User: The target is a carrier domain-containing protein from Gammaproteobacteria.

Target sequence: MTDYQEYLDFLYSALAFQNKKQLVLSEDTALVADMGLSSLEVMEFIEKIEDHFDISIPLNILPDVNTIGDLAKKVRELNL

Starting binder: SKISKEEVQKIRREMKKSLRKIFREMEDIVMKKSEKGEGAAEKRERFDEAMNYRIDMLAEAEEFLERLAEEN

In silico complex, binder last:
């Protein structure tokens, strides 16, 4: 499929609509602490990822996911 | 087996989409009524807490489905 950077680039594009603060996104950007996403917005983001890669992301990993990079790594593992 | 991994993944995605759709409709109603009323921030916090509780419940349901698929 794609290299790690390509996963990051997709996640950045999928978050564009929810990037209300117009932050320069990086793998270290926190979804809640930096971007201020609500639980519903996180679920909407998850849905976009699942639809794009045709995967299902286990919700029990969410406590371990803080940043965009954290999620990108999990998505790559699920899509292998 | 009677339940395949593919079927479990489909059910998990449908359950998530259903939960998101329900909560989006609820958020629209709550935020519309709270936009000009007192306590809007408190209502958003309560709504987010309710959503998190349901996400936790769904995570448990996903784990149960995974165990059923492994047993078959």
């Amino acid at each position: 499929m794609t290299d790690y950077q390509e996963y990051l680039d997709f996640l950045y594009s999928a978050l564009a609509f929810q990037n209300k603060k117009q932050l320069v996104l990086s793998e270290d950007t926190a979804l809640v602490a930096d971007m201020g996403l609500s639980s519903l917005e996180v679920m909407e983001f998850i849905e976009k990822i699942e639809d794009h890669f045709d995967i299902s992301i286990p919700l029990n990993i969410l406590p371990d996911v803080n940043t965009i990079g954290d999620l990108a790594k999990k998505v790559r593992e699920l899509n292998l | 087996s009677k339940i395949s991994k593919e079927e479990v993944q489909k059910i998990r995605r449908e359950m998530k989409k259903s939960l998101r759709k329900i909560f989006r409709e609820m958020e629209d109603i709550v935020m519309k009524k709270s936009e000009k009323g007192e306590g809007a921030a408190e209502k958003r916090e309560r709504f987010d807490e309710a959503m998190n509780y349901r996400i936790d419940m769904l995570a448990e349901a996903e784990e149960f489905l995974e165990r059923l698929a492994e047993e078959n």

All structures and binding changes here are computed predictions, not experimental observations.

What happens with R20Y and E62R together in the binder?

Reply: This mutant is less likely to bind than the starting design, by the model. R20, on the binder's first helix, lies against target E44 and E47 and forms a salt bridge with E47. E62, on the second helix, touches target L59 and hydrogen-bonds to its backbone. The mutant has no reliable pose, so its contacts are unknown, and neither substitution can be blamed alone.

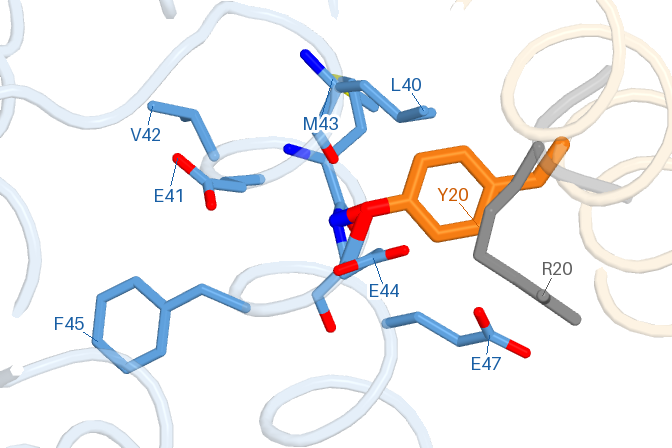
R20Y is shown near target M43, E44 and E47, with the old side chain gray, the new one orange and target residues blue. Dashes in these pictures mark polar contacts in a single prediction; the text follows the consensus of the predictions, so the two can differ.

User: What about R24Y with E62M?

Reply: The pair is predicted to impair binding. R24, on the first helix, rests on target L40 and pairs with target E44. Tyrosine lacks the charge for that salt bridge, and methionine is a poor replacement for E62 as a hydrogen-bond acceptor. Either could matter, but the mutant cannot be placed with confidence.

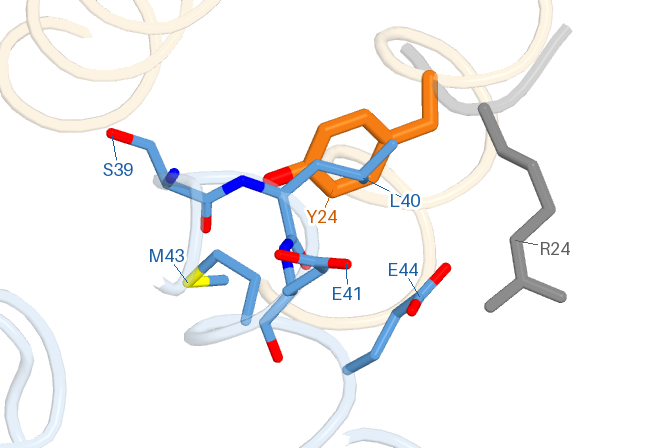
R24Y is shown near target L40 and E44, with the mutant laid onto the earlier design's pose.

User: And R20K with A59G?

Reply: By the model, binding becomes less likely. Lysine keeps the charge of R20 but has a different reach toward target E47. Glycine removes the methyl group that binder A59 sets against target L59 and N60, and may loosen the second helix. Without a dependable pose, these remain possibilities.

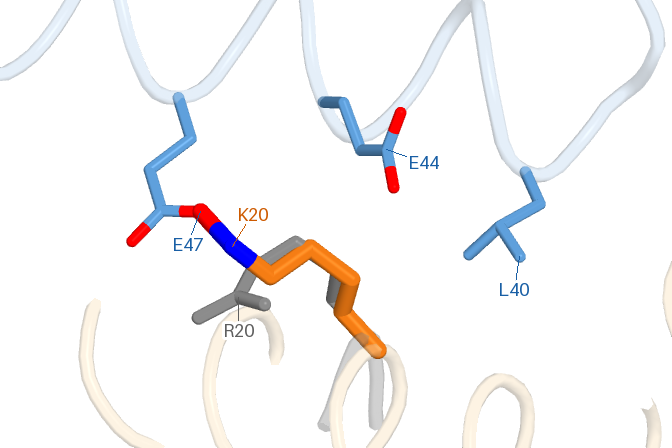
R20K is shown with target L40, E44 and E47.

User: How does L58Y fare alone?

Reply: It is predicted to impair binding, so the starting design remains the running best. L58, on the second helix, makes a nonpolar contact with target L59. A larger ring with a polar tip may fit poorly there, though there is no trustworthy pose to show it.

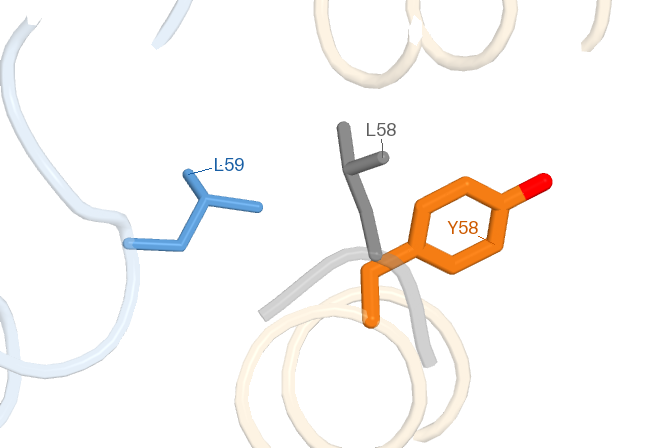
L58Y is shown beside target L59.

User: What does R20I do?

Reply: It makes the binder far more likely to bind, by the model, and this mutant becomes the running best. Isoleucine gives up the salt bridge to target E47, still lies against E44 and E47, and now reaches target M43. Elsewhere, binder K17 gains a salt bridge to target E47, binder F23 meets target L40, and binder R12 hydrogen-bonds to target S56. Despite the acids nearby, the site seems to suit a compact hydrophobic side chain that covers the methionine, while a neighbor takes over the charge pairing.

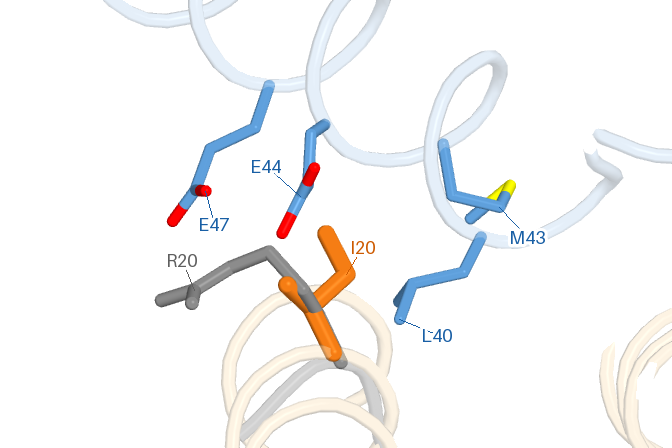
R20I is shown with target L40, M43, E44 and E47.

User: With I20 in place, what about E62M by itself?

Reply: The model predicts that it greatly impairs binding. Glutamate both touches target L59 and accepts a hydrogen bond from its backbone, whereas the methionine mutant has no well-defined placement. This suggests that the polar tip helps anchor the second helix.

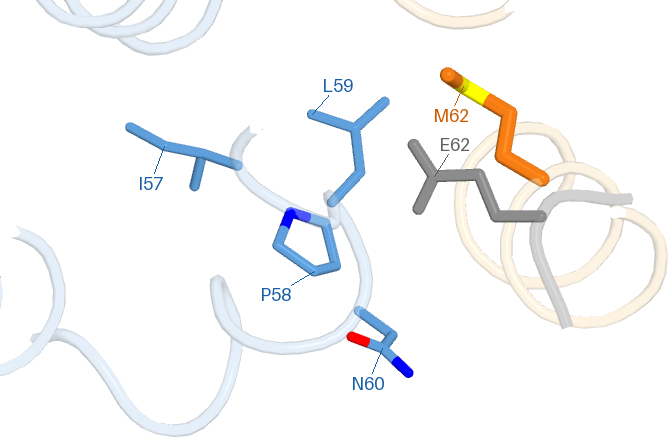
E62M is shown beside target I57, P58, L59 and N60.

User: And E62D?

Reply: This mutant is less likely to bind than the running best, by the model. Aspartate keeps both the backbone hydrogen bond and the contact with target L59, but the first helix's contacts shift. Binder Q9 and R12 gain interactions with target S56 while binder K16 loses its bond there, and binder K17 and F23 no longer rest against target E47 and L40, respectively. The shorter acid may hold its bond at the expense of the fit elsewhere.

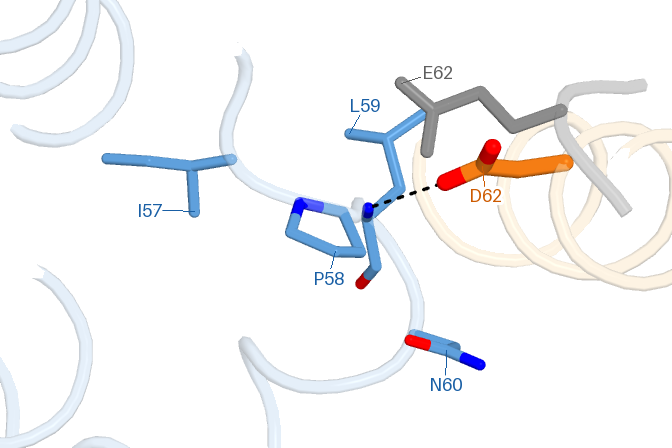
E62D is shown with target I57 through N60.

User: What is the effect of R13Q?

Reply: It is predicted to impair binding. R13, on the first helix, forms salt bridges with target D51 and D54 and lies along target E50 and S56. Glutamine replaces all this with a hydrogen bond to the backbone of target I55. A few contacts appear elsewhere, but binder R24 and E27 leave target L40. A neutral amide probably cannot match a positive charge facing this acidic cluster.

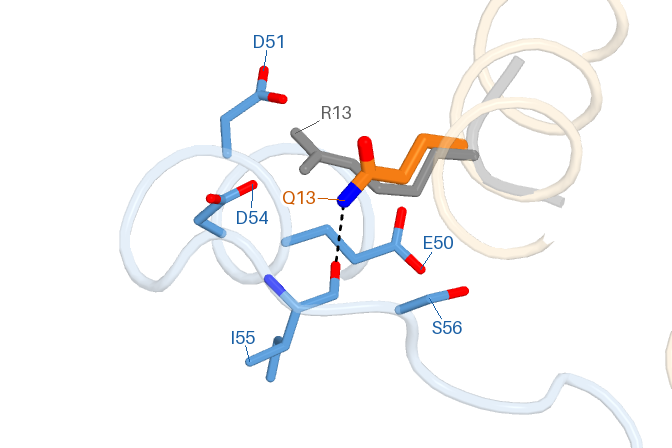
R13Q is shown with target E50, D51, D54, I55 and S56.

User: What about R12E, next door?

Reply: R12E is predicted to improve binding, and it joins R20I in the running best. Glutamate hydrogen-bonds to target S56, as arginine does, so that contact needs no positive charge. Binder R13 gains a contact with target I55, while binder D48 loses its hydrogen bonds to target S39. These mixed changes do not clearly explain the gain.

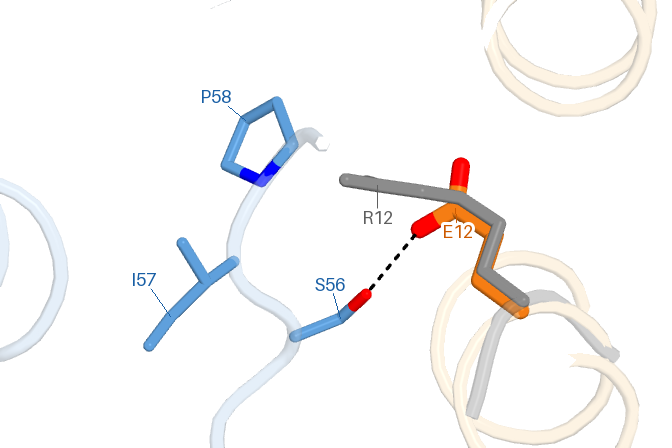
R12E is shown near target S56, I57 and P58.

User: How do Q9N and D48E do together?

Reply: The mutant is more likely to bind, by the model, and both substitutions are carried forward. On the first helix, N9 touches target S56 just as Q9 does. On the second, D48 only grazes target S38, whereas E48 lies against target S39 and hydrogen-bonds to its side chain and backbone. The longer reach of glutamate is a plausible cause, but neither substitution is tested alone.

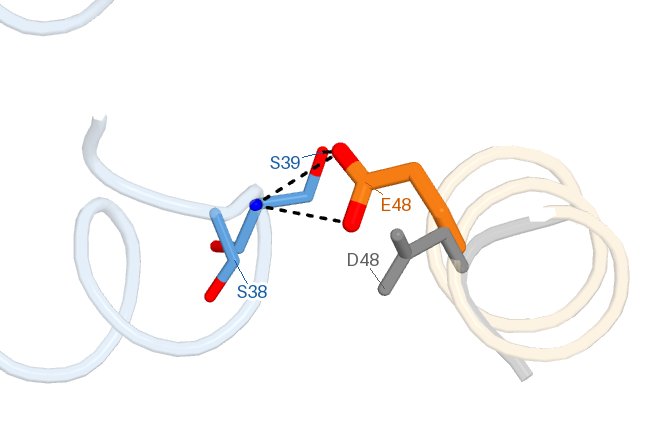
D48E is shown with target S38 and S39.

User: What happens with F23L?

Reply: Binding becomes far less likely, by the model. Leucine on the first helix still touches target L40, but on the second helix E48 no longer rests against target S39, and M51 loses target S39 and M43. New contacts from binder R13 to target I55 and binder E63 to target N60 apparently do not compensate. The large ring may support the neighboring helix in a way that leucine cannot.

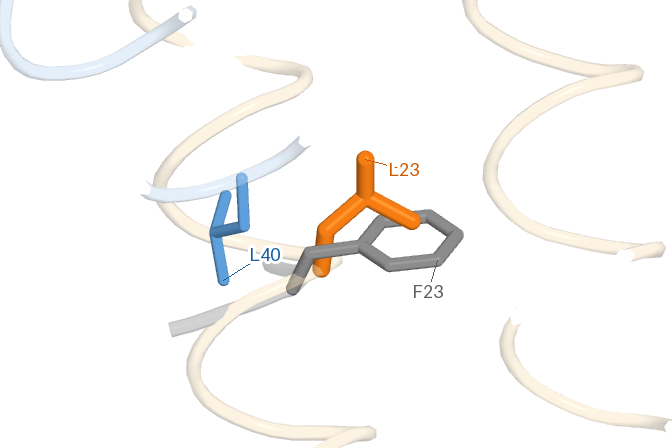
F23L is shown beside target L40.

User: And E12D?

Reply: Shortening this acid is predicted to impair binding. D12 keeps the hydrogen bond to target S56, but its charge now sits close to target E50, which probably repels it. Binder R13 also loses target I55, and binder K16 loses its bond to target S56, although binder E62 gains a contact with target P58.

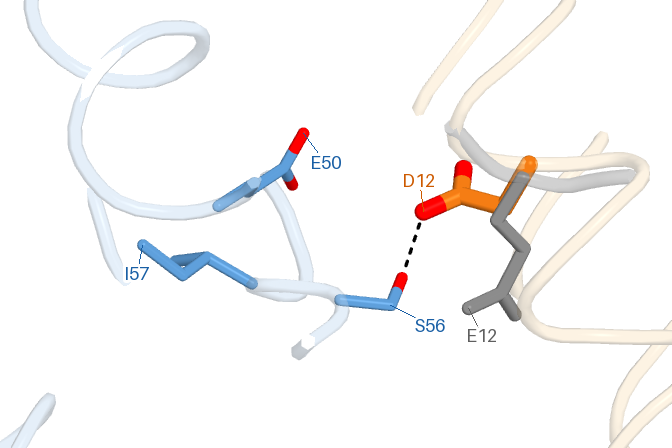
E12D is shown with target E50, S56 and I57.

User: What about E6R combined with F23L?

Reply: Together they are predicted to impair binding severely. Position 6, on the first helix, makes no lasting target contact with either side chain. L23 still meets target L40, but binder E48 again loses its close fit against target S39, and binder M51 leaves target M43. Since F23L alone does much the same, it is the likely cause.

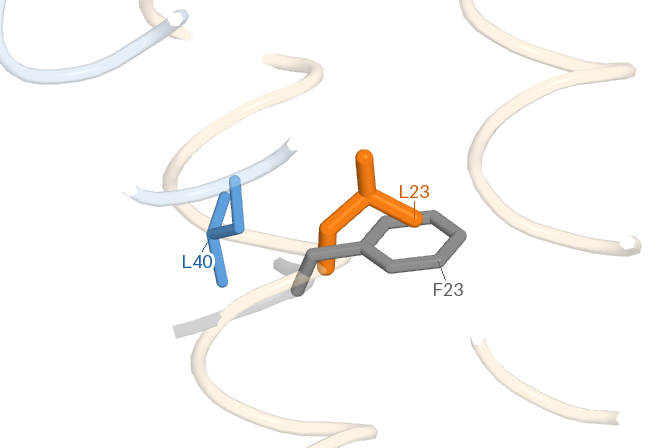
F23L, from the double mutant, is shown with target L40.

User: What does E49D do?

Reply: It leaves the binder about as likely to bind as before, by the model, and the running best keeps E49. Neither acid at this second-helix position engages the target consistently, which may be why length matters little here.

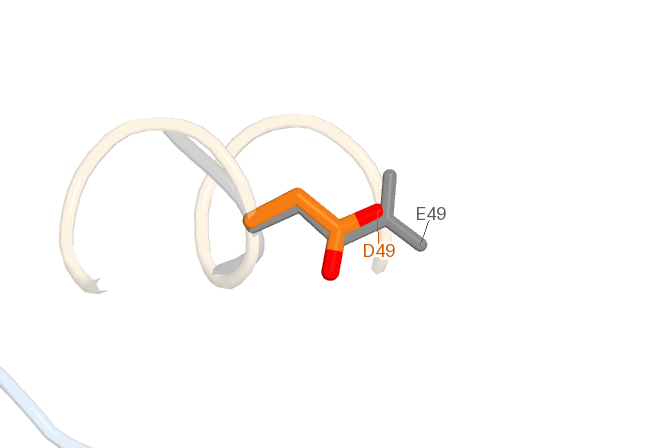
E49D is shown with no target residue close enough to draw.

User: How about E62I?

Reply: This mutant is much less likely to bind, by the model. The backbone hydrogen bond and the contact with target L59 both vanish, and isoleucine finds no stable partner. Its side chain cannot accept a hydrogen bond, and its short, branched shape may keep it from reaching the target.

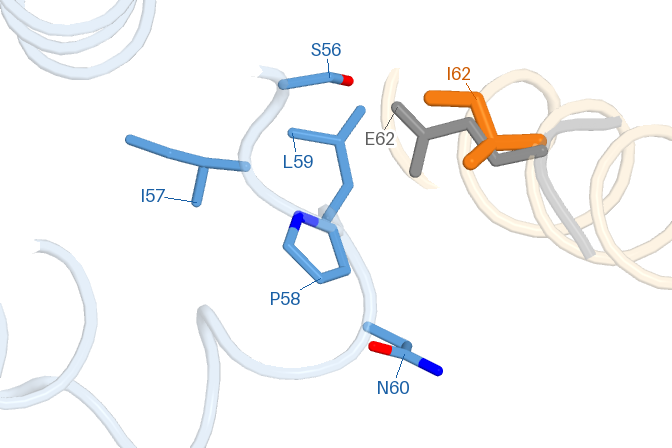
E62I is shown with target S56 through N60.

User: And E62L?

Reply: E62L is predicted to impair binding, though less sharply than E62I. Leucine keeps the contact with target L59 but loses the backbone hydrogen bond, and binder E27 comes away from target L40. Nonpolar contact seems to replace only part of what glutamate provides.

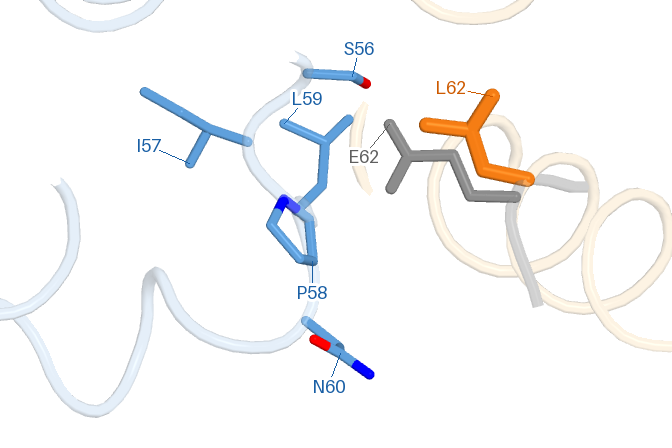
E62L is shown near target P58, L59 and N60.

User: Which design is best overall?

Reply: The design carrying Q9N, R12E, R20I and D48E is best. It has a confidently predicted interface and is far more likely to bind than the start, by the model.

Final binder: SKISKEEVNKIEREMKKSLIKIFREMEDIVMKKSEKGEGAAEKRERFEEAMNYRIDMLAEAEEFLERLAEEN

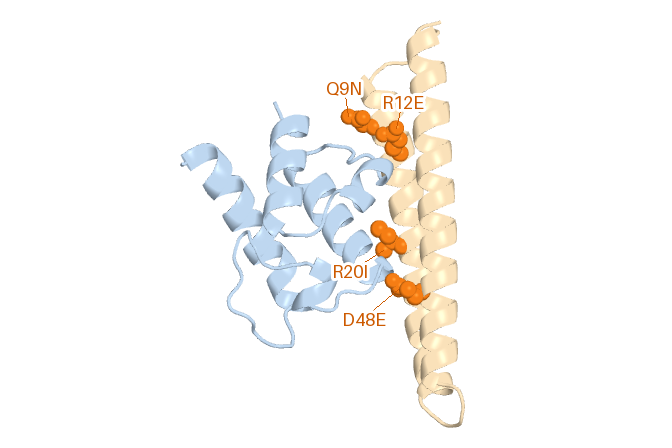
The final complex is shown with the target pale blue, the binder pale orange and the side chains that differ from the start as orange spheres.

User: What does this target want from a binder?

Reply: The predictions favor hydrophobic cover for target L40, M43 and L59. Binder I20 brings the largest predicted gain, and position 23 does far better with phenylalanine than with leucine. Binder M51, I55, L58 and A59 complete this surface, though M51 and I55 are never varied.

Beside that surface, the predictions favor positive side chains facing target E44, E47, E50, D51 and D54. Binder R13, K16, K17 and R24 supply them, with only R13 tested alone. Glutamate is favored where hydrogen bonds appear to need reach: binder E62 to the backbone of target L59, binder E12 to target S56 and, less certainly, binder E48 to target S39.

The predictions argue against shortening binder E12 or E62, making position 62 nonpolar, trading R13 for glutamine, shrinking F23 to leucine or putting tyrosine at 58. They also caution against keeping a salt bridge for its own sake, since at binder position 20 a compact nonpolar side chain is far preferred to arginine.